# Recognition of an acylphosphatase by a minibinder

The target is an acylphosphatase from the Terrabacteria group: MRRARVLVAGRVQGVGFRAATRERALALGLTGRVANRPDGRVVAEVQGPEAAVAAFLAWVRTGPPWARVERVEAEDLPPDPAETRFEIRPFPWGGAS

The starting binder is: MRLRRRAERLKERLIEELHMSPAIAEDIVADLFDPSVPPGAFEQGSGPAAPIAAELLALRRSIDPESRRRFKARFARRRRRRN

Co-folded model of the target and the binder:
């Protein structure tokens, strides 16, 4: 079980990035969340098997067709075993941002 | 209202003409009303998307700040509940 926080910069808002992220994460069996940040970046947290997290990190460098991903930053987080969904949520997340 | 109707029509065009998934199309349309989304996000320069992208940009420019704030809050709540 691996959890990663991902920050995506570029032309990544207004291009369906959050919905595409959710679709991809669900197809890979991942849980987590995604939001638009006020600074124009997209932030996601993805959790699941290591191979699935790695596949997601590879995909996010491309994103949906209208995106132009310029930079991806990733860091590992402690897993949250209670998490069962992948949600699009408004930023910040529960004040923990 | 007129802005909501235009936004829904553009969503339908994204799905039907560009074969975009409904969730992705809805996310793009919701971002029209998000004041933090850069205007350049809606500028698609060429290809079959260009006419729709031009209409998205025109709609984006016509939305006043109060309508954007109100509509964004409503879309954010609905998206969370549906997801």
């Amino acid at each position: 079980m691996r959890r990663a926080r991902v920050l995506v910069a570029g032309r990544v808002q207004g291009v369906g990035f959050r919905a595409a992220t959710r679709e991809r994460a669900l197809a890979l069996g991942l849980t987590g969340r995604v939001a638009n940040r006020p600074d124009g970046r997209v932030v996601a947290e993805v959790q699941g098997p290591e191979a699935a997290v790695a596949a997601f990190l590879a995909w996010v460098r491309t994103g949906p067709p209208w995106a132009r991903v310029e930079r991806v930053e990733a860091e590992d987080l402690p897993p949250d075993p209670a998490e069962t969904r992948f949600e699009i949520r408004p930023f910040p997340w529960g004040g923990a941002s | 209202m007129r802005l909501r109707r235009r936004a829904e029509r553009l969503k339908e065009r994204l799905i039907e003409e560009l074969h975009m998934s409904p969730a992705i199309a809805e996310d793009i349309v919701a971002d029209l009303f998000d004041p933090s989304v850069p205007p350049g996000a809606f500028e698609q320069g060429s290809g079959p998307a260009a006419p729709i992208a031009a209409e998205l940009l025109a709609l984006r420019r016509s939305i006043d700040p109060e309508s954007r704030r109100r509509f964004k809050a409503r879309f954010a709540r609905r998206r969370r509940r549906r997801n």

All structures here are computed, and each binding change is a prediction drawn from the modelled interface rather than a measurement.

## The binder's C-terminus and second helix

The mutant L56H/N83L leaves predicted binding essentially unchanged. In the binder's third helix, L56 packs against target W66, whereas histidine only grazes target G14. The terminal leucine, like asparagine, hardly reaches the target. A few contacts fade elsewhere without evident cost, and the starting design remains the baseline.

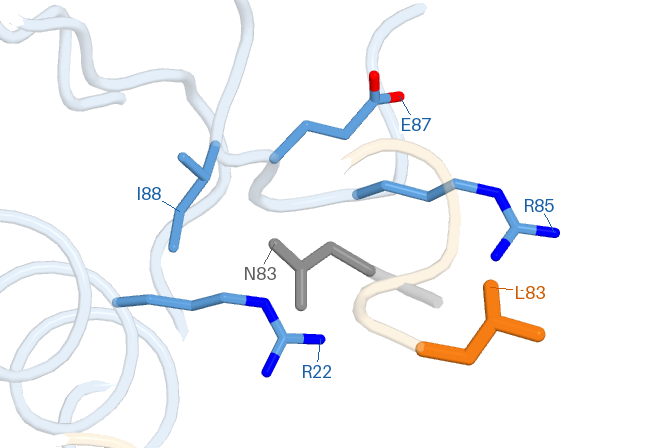
Binder N83L near target R22, R85, E87 and I88, with the old side chain gray, the new one orange and target residues blue. Here and below, any dashes link polar atoms that lie close in one sampled model; a bond that most other predictions lack is treated as absent in the text.

P38A/R79I/N83Q is also computed to be neutral. Binder position 38 stays at the fringe of target Q13, while I79 and Q83 settle against target I88 and E87, respectively. The binder's E43 backbone also gains a hydrogen bond to target R11. These additions bring no net advantage, and the substitutions are not kept.

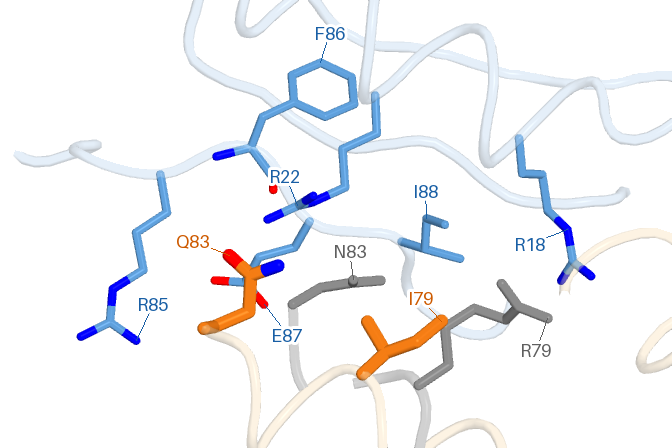
Binder N83Q and R79I beside target R18, R22, E87 and I88.

D31Q/N83E gives a predicted loss. D31, in the binder's second helix, forms a salt bridge with target R18 and hydrogen bonds to target N36 and the G14 backbone. The mutant cannot be placed reliably, so its contacts are unknown. Removal of the charge at 31 is a plausible cause, although the terminal glutamate may contribute.

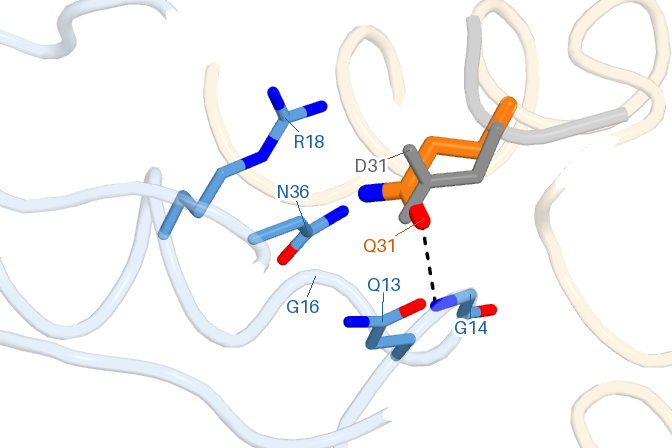
Binder D31Q among target G14, R18 and N36.

## The binder's central loop and chain ends

V29L/A41S produces a predicted gain and becomes the baseline. Binder position 29 has no persistent target contact as either residue. In the central loop, A41 only brushes the target, but serine adds a hydroxyl and hydrogen bonds to the backbone of target Q13. That bond may explain the gain, though an indirect effect of L29 cannot be excluded.

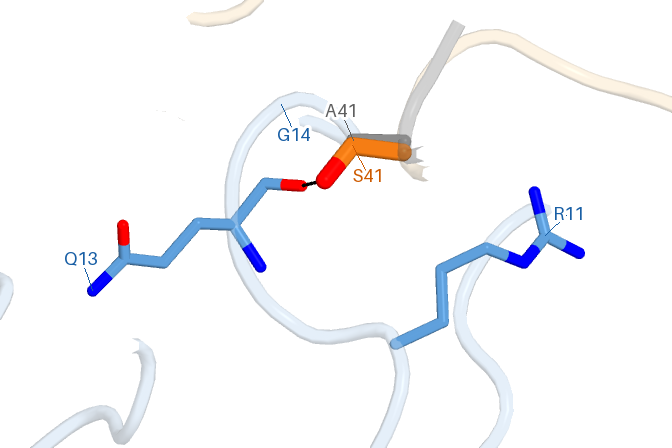
Binder A41S next to target R11, Q13 and G14.

M1D/L18R/V37P is computed to be strongly unfavorable, and no dependable pose emerges. In the baseline, binder M1 lies off the interface, L18 packs against target W66, and V37 against target Q13. Arginine brings charge into a nonpolar contact and proline restricts the loop backbone, so either could be responsible.

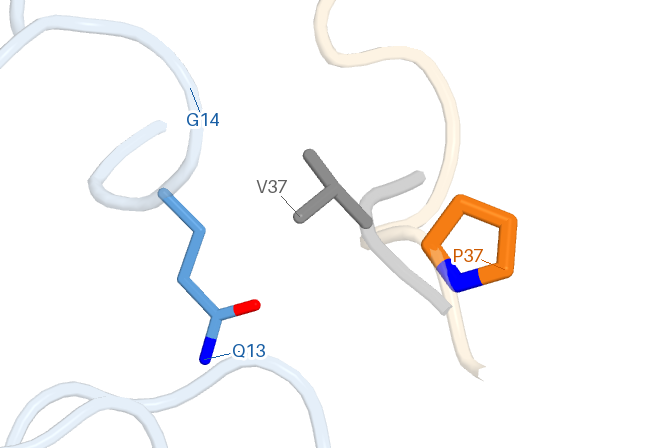
Binder V37P beside target Q13 and G14.

With L3P/A30E/N83Q comes a large predicted gain, and this mutant is the new baseline. Binder position 3 remains away from the target, and position 30 still only skims target R18. The visible change is at the binder's C-terminus, where N83 had no stable contact. Q83 packs against target R22, E87 and I88, hydrogen bonds to the I88 backbone, and uses its own backbone to bond to R85. Binder R79 now also packs against I88 and bonds to its backbone, despite lying near the like charge of target R18.

Glutamine's extra methylene may provide the reach to secure this end. Yet N83Q was neutral alongside P38A/R79I, so any benefit appears to depend on context, perhaps on R79.

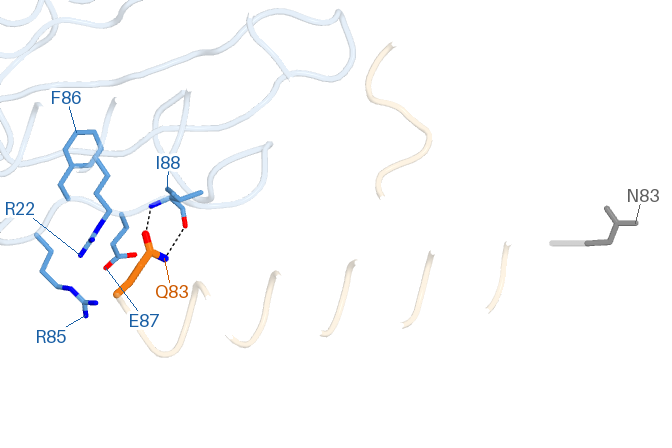
Binder N83Q near target R22, R85, E87 and I88, with the old binder superposed on the new pose.

A large predicted loss follows E30P/V37A/E43D, which has no trustworthy pose. Proline removes a backbone hydrogen-bond donor from the binder's second helix and may distort it beside D31. Alanine offers target Q13 less surface than V37 does, and aspartate alters a residue whose backbone bonds to target R11. Their effects cannot be separated.

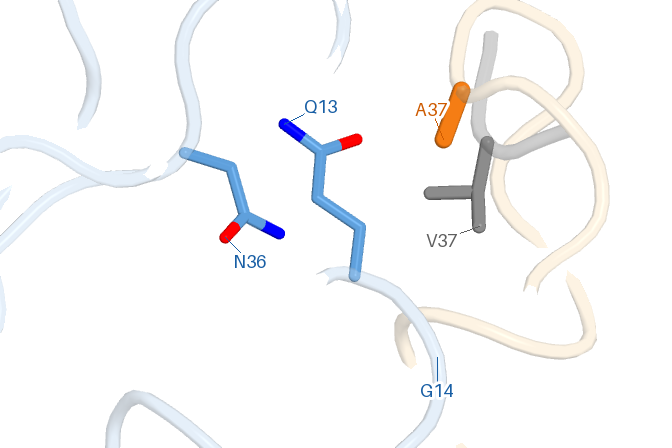
Binder V37A near target Q13, G14 and N36.

## Around the target's helix and W66

I24N/A53H is computed to be unfavorable. Binder I24 lies against A19, A20 and E23 of the target helix, whereas asparagine makes only glancing contact. Binder H53 packs on target W66 and hydrogen bonds to R11, but the binder's E43 bond to R11 and Q44 contact with W66 disappear. A polar amide probably suits the alanine surface poorly, and histidine may also displace the loop.

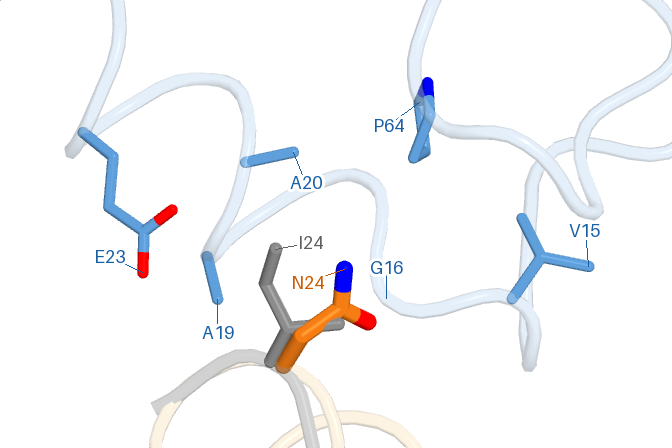
Binder I24N facing target A19, A20 and E23.

For M20F/L56S/R82L, the result is a predicted loss. Binder F20 retains methionine's contact with target W66 and adds P65, but the small, polar S56 no longer reaches W66. Position 82 stays marginal, while binder R79 loses its bond to the target I88 backbone. Either loss could outweigh the added packing, although L56 was replaced earlier without net cost.

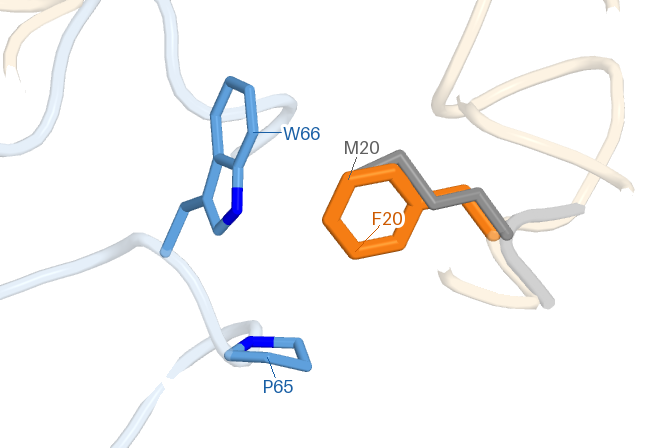
Binder M20F against target P65 and W66.

A23E/D27F/F42M brings a large predicted loss and leaves the pose uncertain. In the baseline, binder D27 pairs with target R18 and hydrogen bonds to the backbone of R18 and A19. Such sites at the start of a helix typically welcome a carboxylate, and phenylalanine can supply neither interaction. The new binder glutamate could also repel target E23, while F42M alters a residue that rests on target G14.

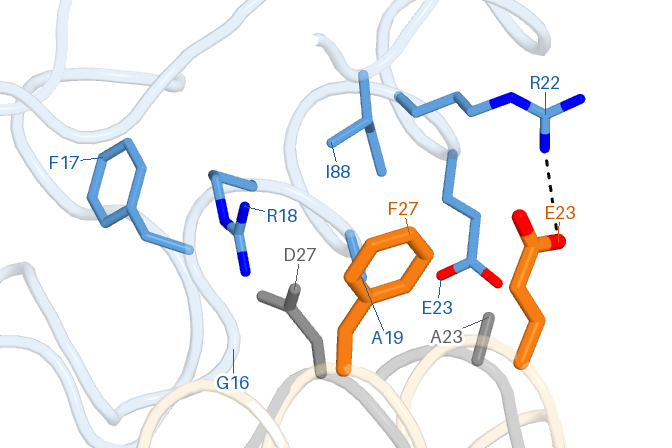
Binder D27F and A23E near target R18, A19, R22 and E23.

F42N/Q44L makes no appreciable difference to predicted binding and is not adopted. Binder N42 largely gives up phenylalanine's contact with target G14, and L44 packs on target V15 where glutamine met W66. Binder L14, L18 and I28 leave W66 as I24 moves onto it, suggesting that this surface accepts more than one packing arrangement.

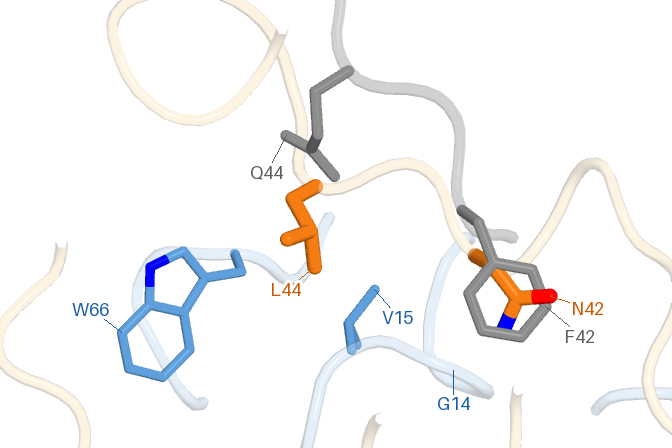
Binder Q44L and F42N near target G14, V15 and W66, with the old binder superposed on the new pose.

## The target's R18 region and C-terminal strand

D27E/A53R/R82F is computed to be highly unfavorable. Binder E27 keeps aspartate's interactions and adds a bond to the target F17 backbone, while the F82 backbone bonds to target R22. However, binder R53 packs on W66 close to the positive target R11, and binder D31 loses its bond to target N36. The E43 and Q44 contacts vanish, as they did with A53H. Crowding and repulsion at 53 are plausible causes, though the longer acid at 27 may also shift the fit.

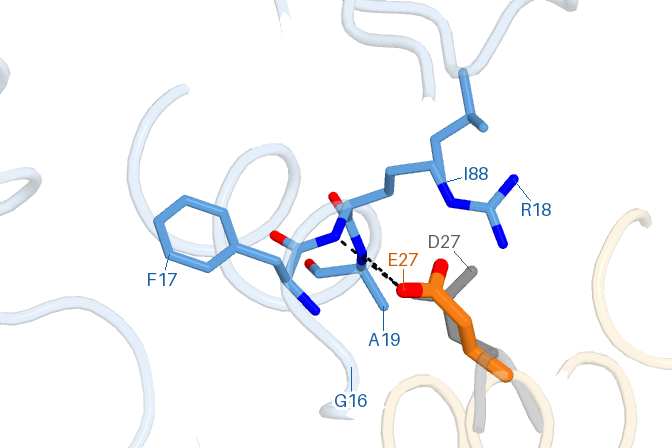
Binder D27E beside target G16, F17, R18 and A19.

P38N/R79I/Q83N incurs a large predicted loss. Binder position 38 had little contact to give up, but I79 loses arginine's hold on target I88, and the shorter N83 merely brushes target R85. Release of the binder's C-terminus is the likeliest explanation.

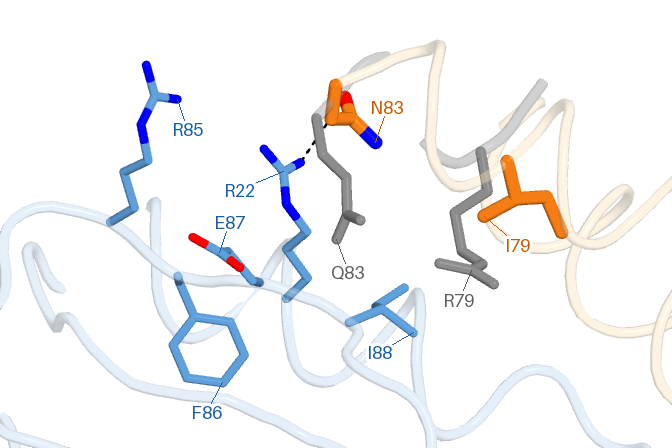
Binder Q83N and R79I near target R22, R85, E87 and I88.

The computed effect of D27N/E43I is unfavorable. Binder N27 preserves the packing and backbone hydrogen bonds but cannot form the salt bridge to target R18. Binder I43 trades a bond to target R11 for a backbone bond to G14 and packing on V15 and W66, while binder L14, I28 and Q44 leave W66. The result is consistent with a need for charge at 27, but the repacking confounds it.

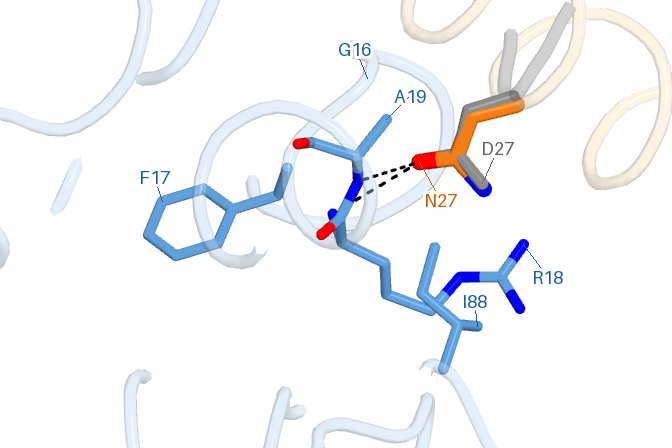
Binder D27N at target G16, R18 and A19.

I28M/D31E/A49P likewise yields a predicted loss. Binder M28 packs on target V15 and W66 just as isoleucine does. Binder E31 adds hydrogen bonds to the target V15 and G16 backbone but forfeits the R18 salt bridge. Binder P49 withdraws from W66, as do Q44 and L56, while P48 moves in. The extra hydrogen bonds apparently do not offset these changes.

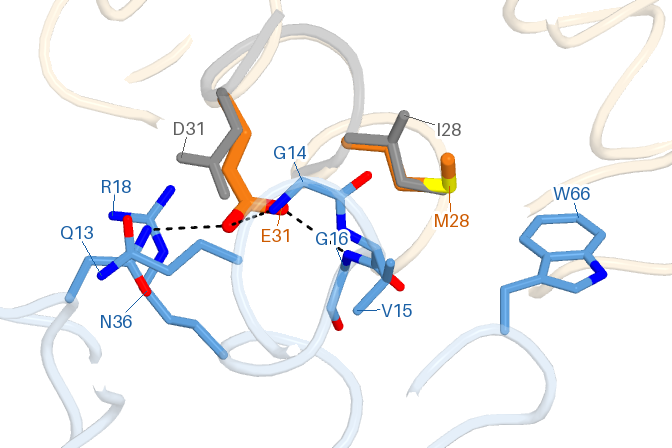
Binder D31E and I28M among target G14, V15, G16, R18 and W66.

F42W/Q83N results in a large predicted loss. Binder W42 still packs on target G14 and adds a bond to its backbone. Binder N83 bonds to target R22 and the I88 backbone and packs on E87, but loses the R85 bond and the packing on R22 and I88. Binder R79 also loses its bond to I88. Both mutants containing Q83N fare much worse, which implicates the shorter side chain without isolating it.

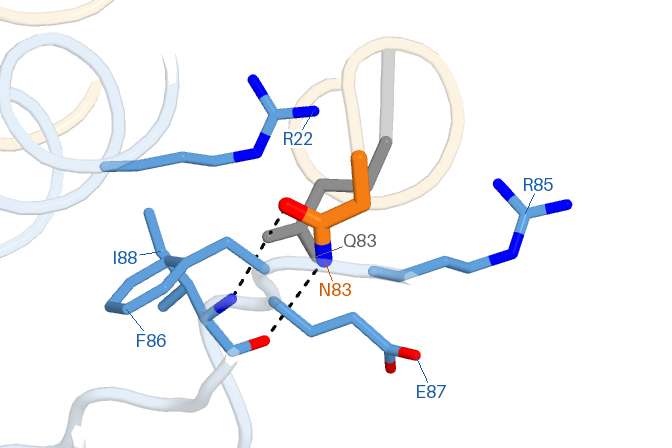
Binder Q83N beside target R22, R85, E87 and I88.

## What the target wants

The best design carries L3P/V29L/A30E/A41S/N83Q, with a confidently modelled interface and a large predicted gain over the start.

Its sequence is: MRPRRRAERLKERLIEELHMSPAIAEDILEDLFDPSVPPGSFEQGSGPAAPIAAELLALRRSIDPESRRRFKARFARRRRRRQ

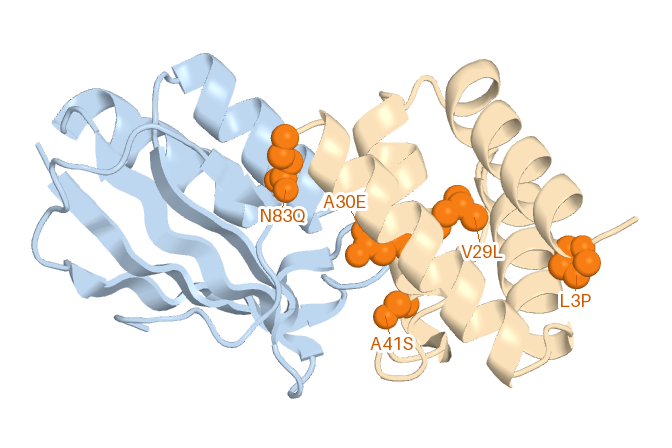
The final complex, with the target pale blue, the binder pale orange and side chains that differ from the start as orange spheres.

The predictions favor aspartates at binder positions 27 and 31, which pair with target R18 and hydrogen bond to the nearby backbone. Every mutant that neutralizes or lengthens either one fares worse, although each carries other substitutions too.

They also favor nonpolar packing, with binder I24 on target A19 and A20, I28 on V15 and W66, and L14, L18, M20, A49 and L56 around W66, where some rearrangement is tolerated. At the edges, the preferred design places binder V37 and the small hydroxyl of S41 at target Q13, and binder R79 with the long amide of Q83 at target I88.

The changes to avoid, by these predictions, are bulky residues at binder position 53, polar or charged replacements at 18 and 24, proline within the second helix, and a shorter side chain at 83. Added contacts seldom bring a predicted gain when established ones are lost.